Target, a DUF5082 domain-containing protein from Pantoea dispersa: MSALSARYEGALKENQDMKYALSAADSGERRRADELKESRLGALNAALLSISNRITETHKELYETSATAAYYQKECEKNDGGAFSNTCEMASRYGLQAASLREQIGSLEKNAEILNEQILALDSKG

Starting binder, a 123-residue nanobody (VHH): QVQLVETGGGLVQAGGSLRLSCAASGSTSALSLMGWFRQAPGKEREFVATIRRRGGRTYYADSVKGRFTISRDNGKNMVYLQMHSLKPEDTAIYYCAASVLLITVEPRNYVYWGQGTQVTVSS

A model of the two together, with the target as the first chain:
């Protein structure tokens, strides 16, 4: 009778120990997953902020370049010298630079859209 | 590029209501937030409200919570600011703004801006 009681109590303790170990392992796995998600979101948001700042900077460059191109275009229209005059050549150069800056903004916007999709997918709330 | 155009400003008596509208046109697919800022004479621009284009999550300045409602038209690139219980301190130029960021209240983080619409609240 005493030996059976001791065996039963031993089995009960082992069951309780296993339940605690399984609960602790599950909690640790969930904590690690949360930490990785937060780190990933942090990196994606930092990249998105960097792109936002770059768009702002590139818009400033585009404004200044476009104003310069417009100035030289007006001066070129005053000249009798044709397409190869200095002011007409400058109008063309700044016009091409402005076109390049517009393409850069478009590329940055596409990258921002991709990052937005990645952040929203990682949140898994929609 | 992106253009933002505000409408709906005007003169209203204290306690009255106004609805502001903002139309976005151009390459709008990168825009994640659209919202409203305001600037009273001699003051810095201040955040009023913003809405996320996906999911429709809204954010409000404490000074307008319960009085103002921001909303959007999902298919039209339109954002609205419904203003109720207007006070003289709500008098300002109201600007529509858009960001590629998913959450921000900082004006410097909004890349696109409208020209603004005047709201005047008389006592």
């Amino acid at each position: 009778m005493s030996a059976l009681s001791a065996r039963y109590e031993g089995a009960l303790k082992e069951n309780q120990d296993m339940k605690y170990a399984l609960s602790a392992a599950d909690s640790g796995e969930r904590r690690r997953a949360d930490e990785l998600k937060e780190s990933r979101l942090g990196a994606l948001n930092a990249a998105l902020l960097s792109i936002s700042n770059r768009i702002t900077e590139t818009h400033k460059e585009l404004y200044e370049t476009s104003a310069t191109a417009a100035y030289y275009q007006k001066e070129c229209e005053k000249n009798d010298g044709g397409a190869f005059s200095n002011t007409c050549e400058m109008a063309s150069r700044y016009g091409l630079q402005a076109a390049s800056l517009r393409e850069q903004i478009g590329s940055l916007e596409k990258n921002a859209e991709i990052l937005n999709e990645q952040i929203l997918a990682l949140d898994s709330k929609g | 590029q992106v253009q933002l155009v505000e409408t709906g400003g005007g003169l209203v008596q204290a306690g009255g209501s106004l609805r502001l509208s903002c139309a976005a046109s151009g390459s709008t697919s990168a825009l994640s937030l659209m919202g409203w800022f305001r600037q009273a004479p001699g003051k810095e621009r201040e955040f009023v409200a913003t809405i996320r284009r996906r999911g429709g999550r809204t954010y409000y300045a404490d000074s307008v919570k319960g009085r103002f409602t921001i909303s959007r038209d999902n298919g039209k690139n339109m954002v609205y600011l419904q203003m109720h219980s207007l006070k003289p301190e709500d008098t300002a130029i109201y600007y529509c703004a858009a960001s590629v960021l998913l959450i921000t209240v900082e004006p410097r983080n909004y890349v696109y801006w409208g020209q603004g619409t005047q709201v005047t609240v008389s006592s």

The site was a helical surface formed by two stretches of the target, Asn45 to His59 and Arg102 to Asp123 (numbering is sequential along each chain, not by an antibody scheme). In the starting model, binder CDR3 met the hydrophobic target residues Leu48, Leu49, Ile55, Ala112, Ile119 and Leu120 and reached target His59. CDR1 lay against the polar target residues Glu109, Glu113 and Asn116, and CDR2 touched target Leu120. All structures and binding outcomes described here were computed, not measured. Each variant carried substitutions in the binder and was compared with the current lead, initially the starting design.

Swapping Leu101 to Ile was predicted to leave the nanobody a far weaker binder. In CDR3, Leu101 had rested against target Leu48, Leu49 and Ser52, whereas the variant could not be placed reliably on the target. Isoleucine is similarly hydrophobic but branches closer to the backbone, suggesting that shape mattered here.

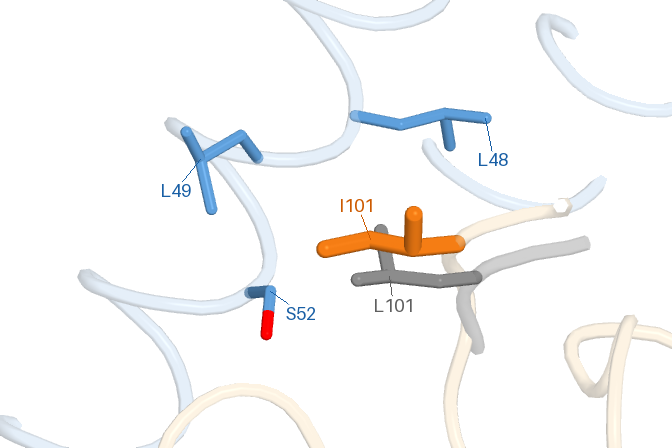
Leu101 to Ile beside target Leu48, Leu49 and Ser52, with the old side chain in gray, the new in orange and target residues in blue. Here and below, any dashes link polar atoms that lie close in one sampled model; only those that persist from model to model count as bonds in the text.

Relative to the current lead, Val111 to Asn was predicted to bind better. This CDR3 valine had contacted only target Ile55. Asparagine kept that contact and added hydrogen bonds to target Ser52 (side chain and backbone) and Thr56, while binder Val100 also reached Ile55. The amide plausibly suited the neighboring hydroxyl groups, and this variant became the current lead.

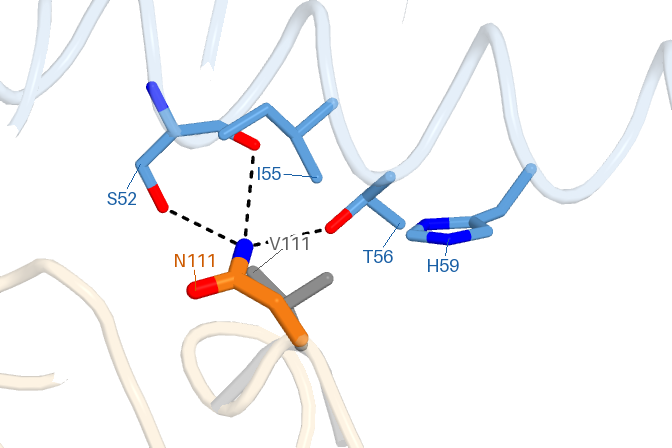
Val111 to Asn with target Ser52, Ile55, Thr56 and His59.

Judged against the new lead, Arg54 to Gly, Val100 to Pro and Asn111 to Val together conferred greatly diminished predicted binding. In CDR2, Arg54 had formed a salt bridge with target Glu117, and in CDR3 the Val100 backbone had hydrogen-bonded to target Asn116. No dependable complex emerged. Glycine removes the charge, proline lacks a backbone NH and valine lacks the side-chain amide, so any of them could have contributed.

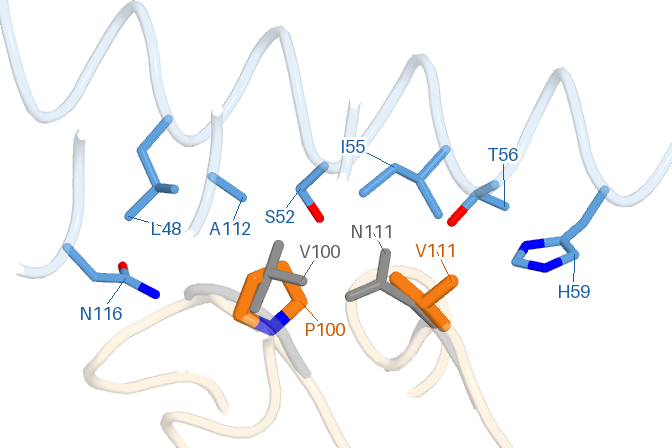
Val100 to Pro and Asn111 to Val, overlaid on the earlier pose, with target Ser52, Ile55, Thr56 and Asn116.

For Asn111 to Asp with Tyr112 to Arg, the model indicated severely impaired binding. In CDR3, Tyr112 had lain against target His59 and hydrogen-bonded to target Glu109; the variant's placement was uncertain. Arginine might have complemented the glutamate but lacks the aromatic ring, and aspartate lacks asparagine's side-chain hydrogen-bond donor. Their effects were not separated.

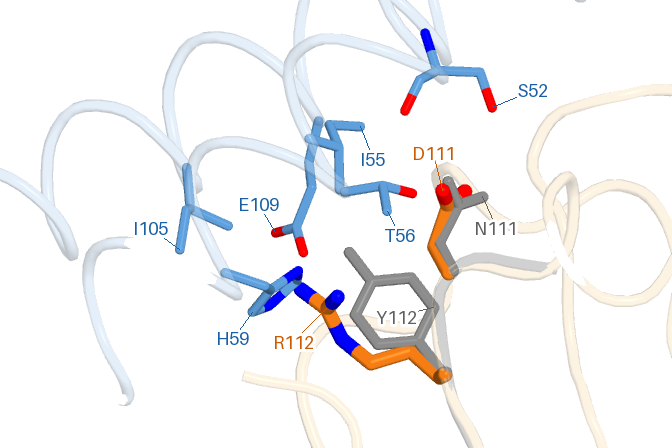
Asn111 to Asp and Tyr112 to Arg, overlaid on the earlier pose, with target Ser52, Thr56, His59 and Glu109.

The combination of Ser27 to Asp, Ser29 to Gly and Leu101 to Arg amounted to a large loss in predicted binding. In CDR1, Ser27 had grazed target Glu109 and Ser29 had hydrogen-bonded to target Glu113. The variant had no well-defined binding mode. Possible causes included an acid placed near a glutamate, a missing hydroxyl and a charge introduced against target Leu48 and Leu49.

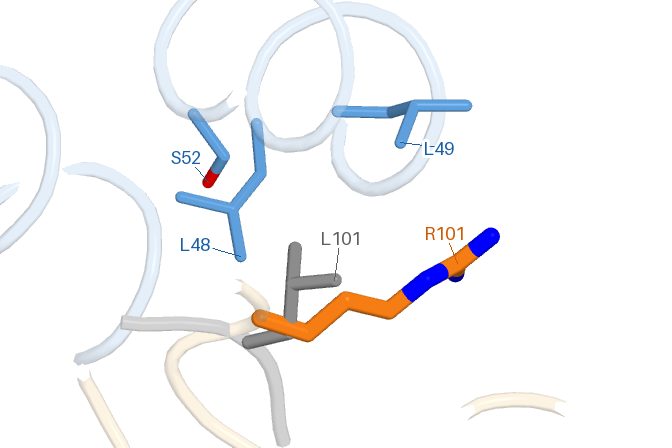
Leu101 to Arg with target Leu48, Leu49 and Ser52.

Changing Val100 to Met was expected to make a much weaker binder. Valine had sat between the two target stretches, touching Ser52, Ile55 and Ala112, and the methionine variant could not be positioned with confidence. The longer, more flexible side chain may have fitted this space poorly.

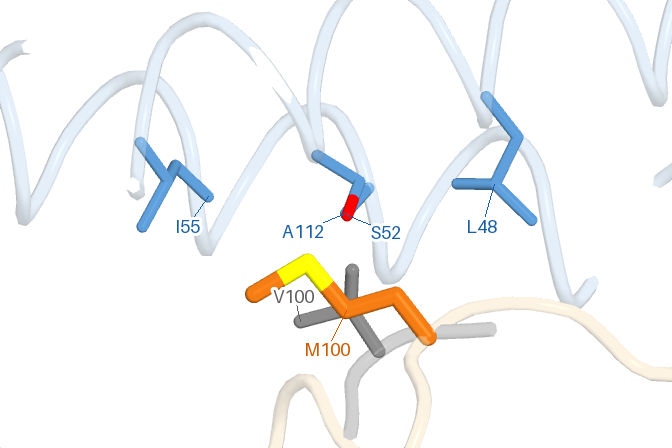
Val100 to Met with target Leu48, Ser52, Ile55 and Ala112.

Compared with the current lead, Ser32 to Ala plus Leu102 to Val bound better in the model. At CDR1 position 32, a hydrogen bond to target Asn116 gave way to a packing contact. In CDR3, Val102 retained the leucine's contacts with target Ile119 and Leu120 and also met Asn116. Compact nonpolar side chains may have fitted more closely around that asparagine, although neither substitution could be credited alone. Both were carried forward.

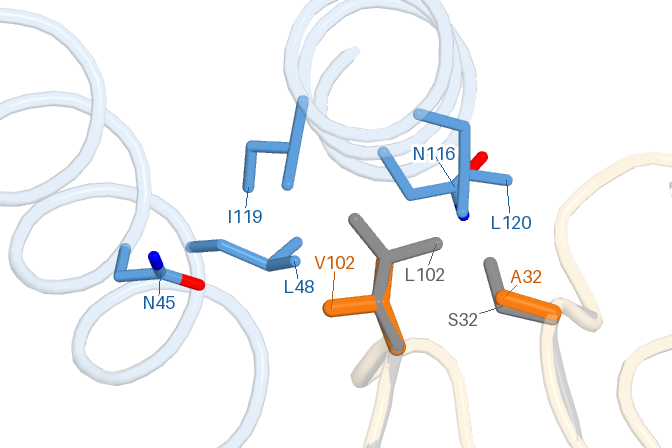
Leu102 to Val and Ser32 to Ala, with the old binder overlaid on the new pose, near target Asn116, Ile119 and Leu120.

Against this updated lead, Ser29 to Ile with Leu101 to Ile conferred sharply diminished computed binding. Ser29 had bonded to target Glu113 and Leu101 had covered target Leu48 and Leu49, but the new contacts could not be assigned. The substitution at 101 had already been damaging alone and may have sufficed, leaving the effect of Ile29 unknown.

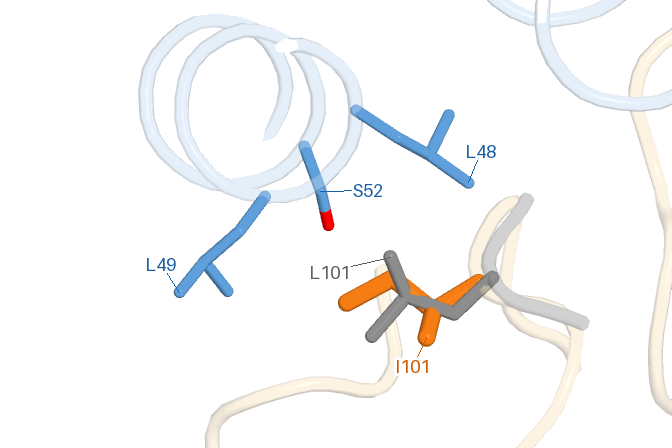
Leu101 to Ile with target Leu48, Leu49 and Ser52.

Modelling of Ala30 to Ser, Val100 to Glu and Asn111 to Trp returned strongly impaired binding. In CDR1, Ala30 had touched target Glu109 and Glu113 and bonded through its backbone to target Asn116. No reliable arrangement was found for the variant. A carboxylate in the largely nonpolar surroundings of Val100 was a plausible liability, as was a bulky indole replacing the compact Asn111.

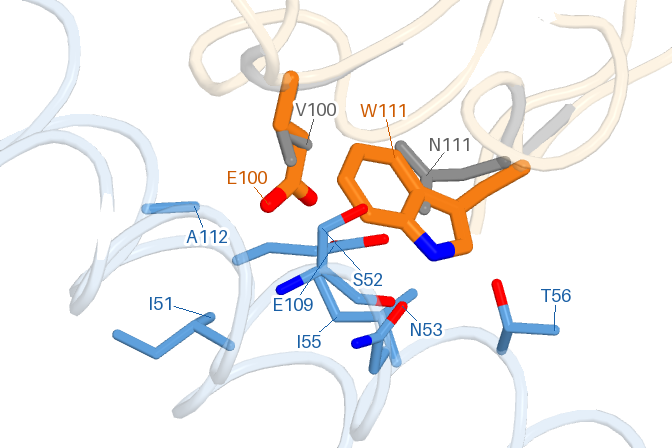
Val100 to Glu and Asn111 to Trp, overlaid on the earlier pose, with target Ser52, Ile55, Thr56 and Ala112.

Together, Arg54 to Lys, Ile103 to Ser and Asn111 to Val counted as a gain in predicted binding. Lys54 preserved the salt bridge to target Glu117 and the contact with target Leu120, and CDR3 position 103 made no persistent contact before or after. Val111 kept target Ile55 but gave up the asparagine's hydrogen bonds, while binder Tyr112 gained packing against target Glu109. These contacts did not readily explain the improvement, particularly as asparagine had outperformed valine in isolation. All three substitutions entered the current lead.

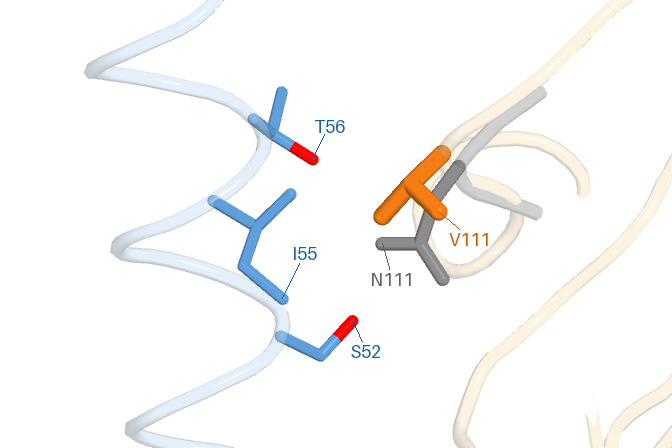
Asn111 to Val with target Ser52, Ile55 and Thr56.

Swapping Leu101 to Ser left a far weaker binder in the prediction. Serine touched target Leu48 but no longer reached Leu49 or Ser52. Other CDR3 residues picked up contacts, yet CDR1 lost interactions with target Glu113 and Asn116. The leucine therefore appeared to help seat the wider interface as well as cover its own hydrophobic patch.

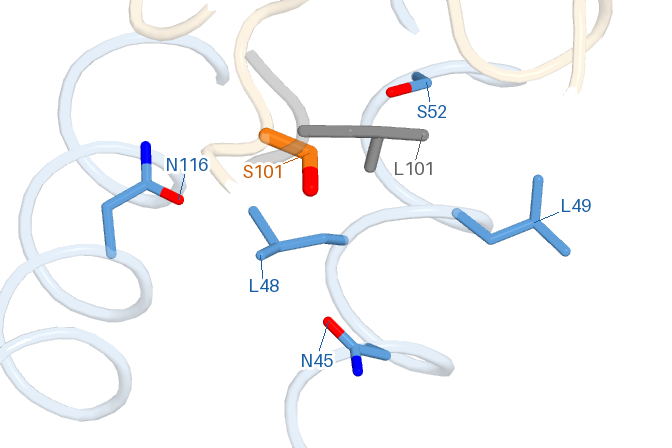
Leu101 to Ser with target Asn45, Leu48, Leu49, Ser52 and Asn116.

Relative to the current lead, a variant carrying Val100 to Met, Arg108 to Lys and Tyr112 to Phe was predicted to bind far worse. In CDR3, Arg108 had only brushed target Thr56, whereas Tyr112 had hydrogen-bonded to target His59 and Glu109. The new complex was poorly defined. Phenylalanine lacks the tyrosine hydroxyl, but Met100 had been unfavorable alone, so the value of that hydroxyl remained unresolved.

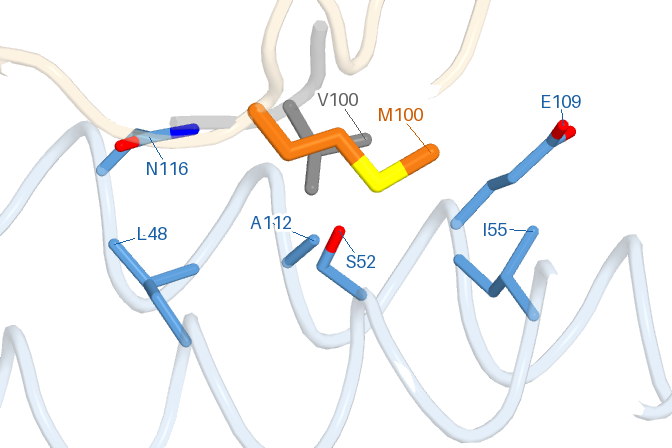
Val100 to Met with target Leu48, Ser52, Ile55, Ala112 and Asn116.

Judged against the same lead, Ala30 to Ile conferred greatly reduced predicted binding. Alanine had sat against target Glu109 with its backbone bonded to target Asn116, and the variant found no convincing placement. A larger, branched side chain may have prevented this close approach of CDR1 to the helix.

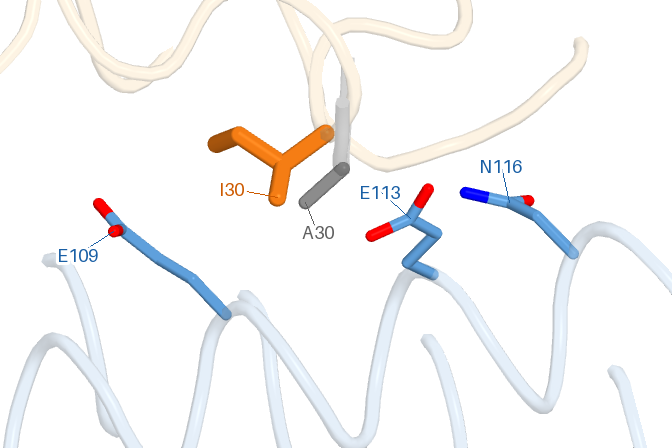
Ala30 to Ile with target Glu109, Glu113 and Asn116.

For Arg53 to Lys, Arg108 to Tyr and Tyr112 to Asp, the calculation gave severely impaired binding. In CDR2, Arg53 had formed a salt bridge with target Glu117; the variant's contacts could not be established. Lysine conserved that charge, whereas Asp112 removed the ring lying on target His59 and would have brought an acid toward target Glu109. The latter seemed the likelier cause, but it was not tested separately.

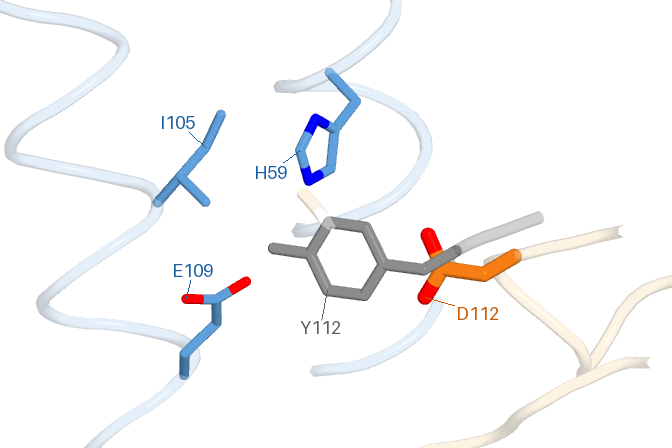
Tyr112 to Asp with target His59, Ile105 and Glu109.

Pairing Arg53 to Pro with Val100 to Ile represented a large setback for modelled binding. Ile100 kept the valine's contacts and added target Ile51. Pro53, however, lost the salt bridge to target Glu117, binder Arg52 and Val102 both lost contact with target Leu120, and Val102 also left target Asn116. This pattern suggested that proline disturbed CDR2, although a contribution from the larger Ile100 could not be excluded.

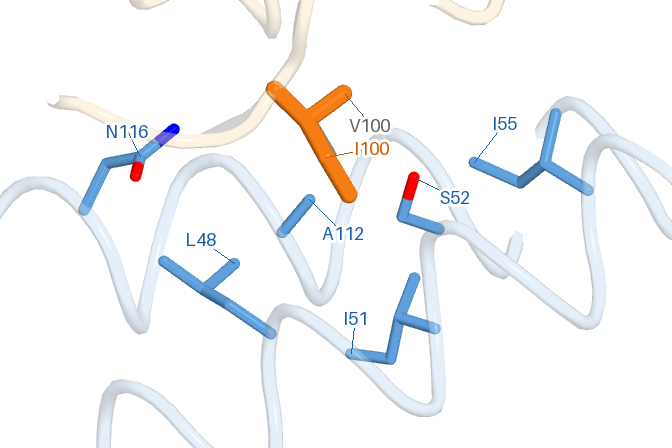
Val100 to Ile with target Leu48, Ile51, Ser52, Ile55, Ala112 and Asn116.

Swapping Leu101 to Tyr, Asn109 to Ser and Tyr112 to Lys was predicted to leave a far weaker binder. In CDR3, Asn109 had only skimmed target Leu49 and Ser52, whereas Leu101 had covered target Leu48 and Leu49 and Tyr112 had engaged target His59 and Glu109. The variant's orientation on the target remained unclear. A bulky ring at 101 or the loss of the ring at 112 could each have been responsible.

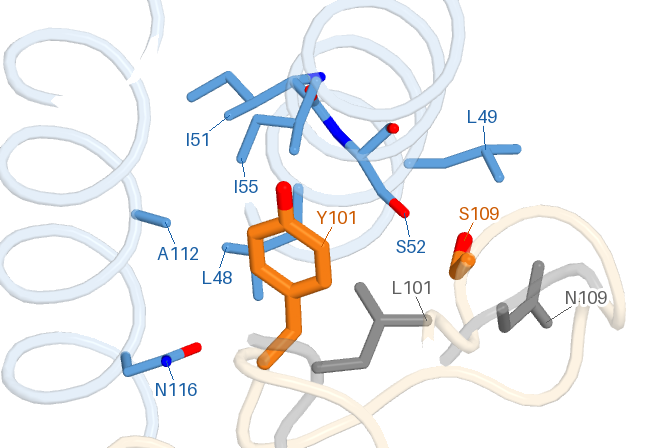
Leu101 to Tyr and Asn109 to Ser with target Leu48, Leu49, Ser52 and Ile55.

Relative to the current lead, Ser29 to Thr was expected to bind about equally well. Threonine maintained the hydrogen bond to target Glu113, consistent with either hydroxyl serving here, although binder Leu101 lost its contact with target Ser52. The current lead was retained.

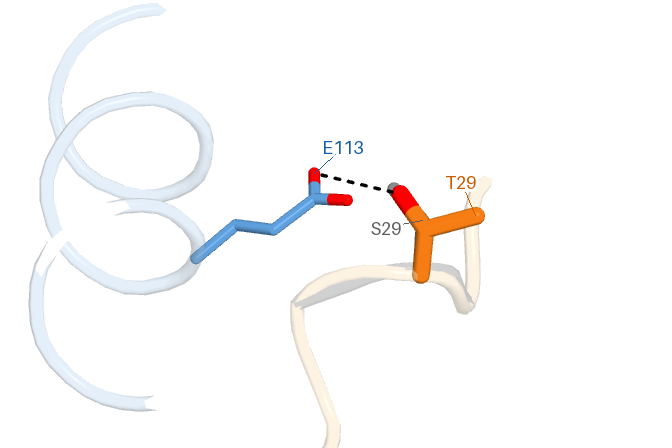
Ser29 to Thr with target Glu113.

Judged against the current lead, Ala32 to Glu conferred diminished predicted binding. Glutamate lay against target Leu120 instead of Asn116. Binder Val100 also lost its backbone hydrogen bond to that asparagine, and binder Arg52 lost a salt bridge to target Asp123. A long acidic side chain probably disrupted the close fit in this region, and it was not adopted.

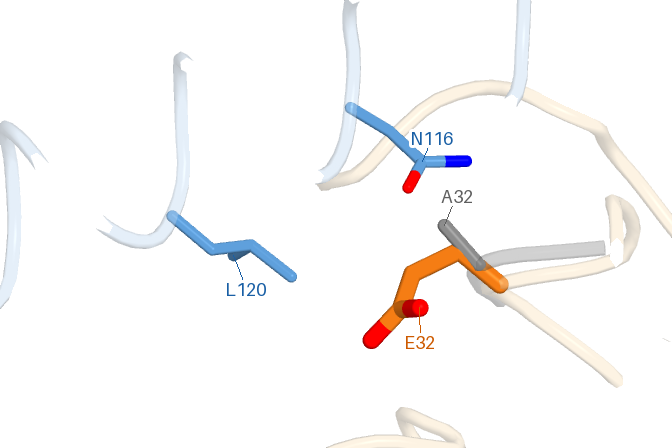
Ala32 to Glu with target Asn116 and Leu120.

The best design overall carried Ser32 to Ala, Arg54 to Lys, Leu102 to Val and Ile103 to Ser, with position 111 back at its original valine. Its interface was modelled with confidence, and it was predicted to bind far better than the starting nanobody.

Final binder: QVQLVETGGGLVQAGGSLRLSCAASGSTSALALMGWFRQAPGKEREFVATIRRKGGRTYYADSVKGRFTISRDNGKNMVYLQMHSLKPEDTAIYYCAASVLVSTVEPRNYVYWGQGTQVTVSS

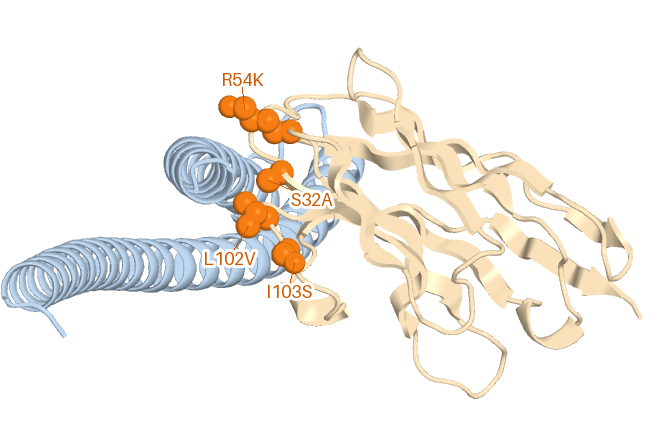
The final complex, with the target in pale blue, the binder in pale orange and the side chains that differ from the start as orange spheres.

Overall, the predictions favored a closely fitted hydrophobic core in CDR3: Val100 between target Leu48, Ile55 and Ala112, Leu101 over target Leu48 and Leu49, and Val102 against target Asn116, Ile119 and Leu120. Hydrophobicity alone appeared insufficient, since Met100 and Ile101 were each strongly disfavored, as was the small, polar Ser101. Further along the loop, the preferred designs placed a compact valine or asparagine at 111 against target Ile55 and kept Tyr112 against target His59 and Glu109, although that tyrosine was only ever replaced alongside other substitutions.

Around this core, the predictions favored small CDR1 side chains, with serine or threonine at 29 for target Glu113 and alanine at 30 and 32 near target Asn116. The best design also kept basic residues at CDR2 positions 52 to 54, facing target Glu117 and Asp123. Single substitutions argued against bulk at 30, a long acidic side chain at 32 and reshaping of positions 100 and 101. Combined substitutions argued, less conclusively, against charge in the hydrophobic core and proline at 53 or 100.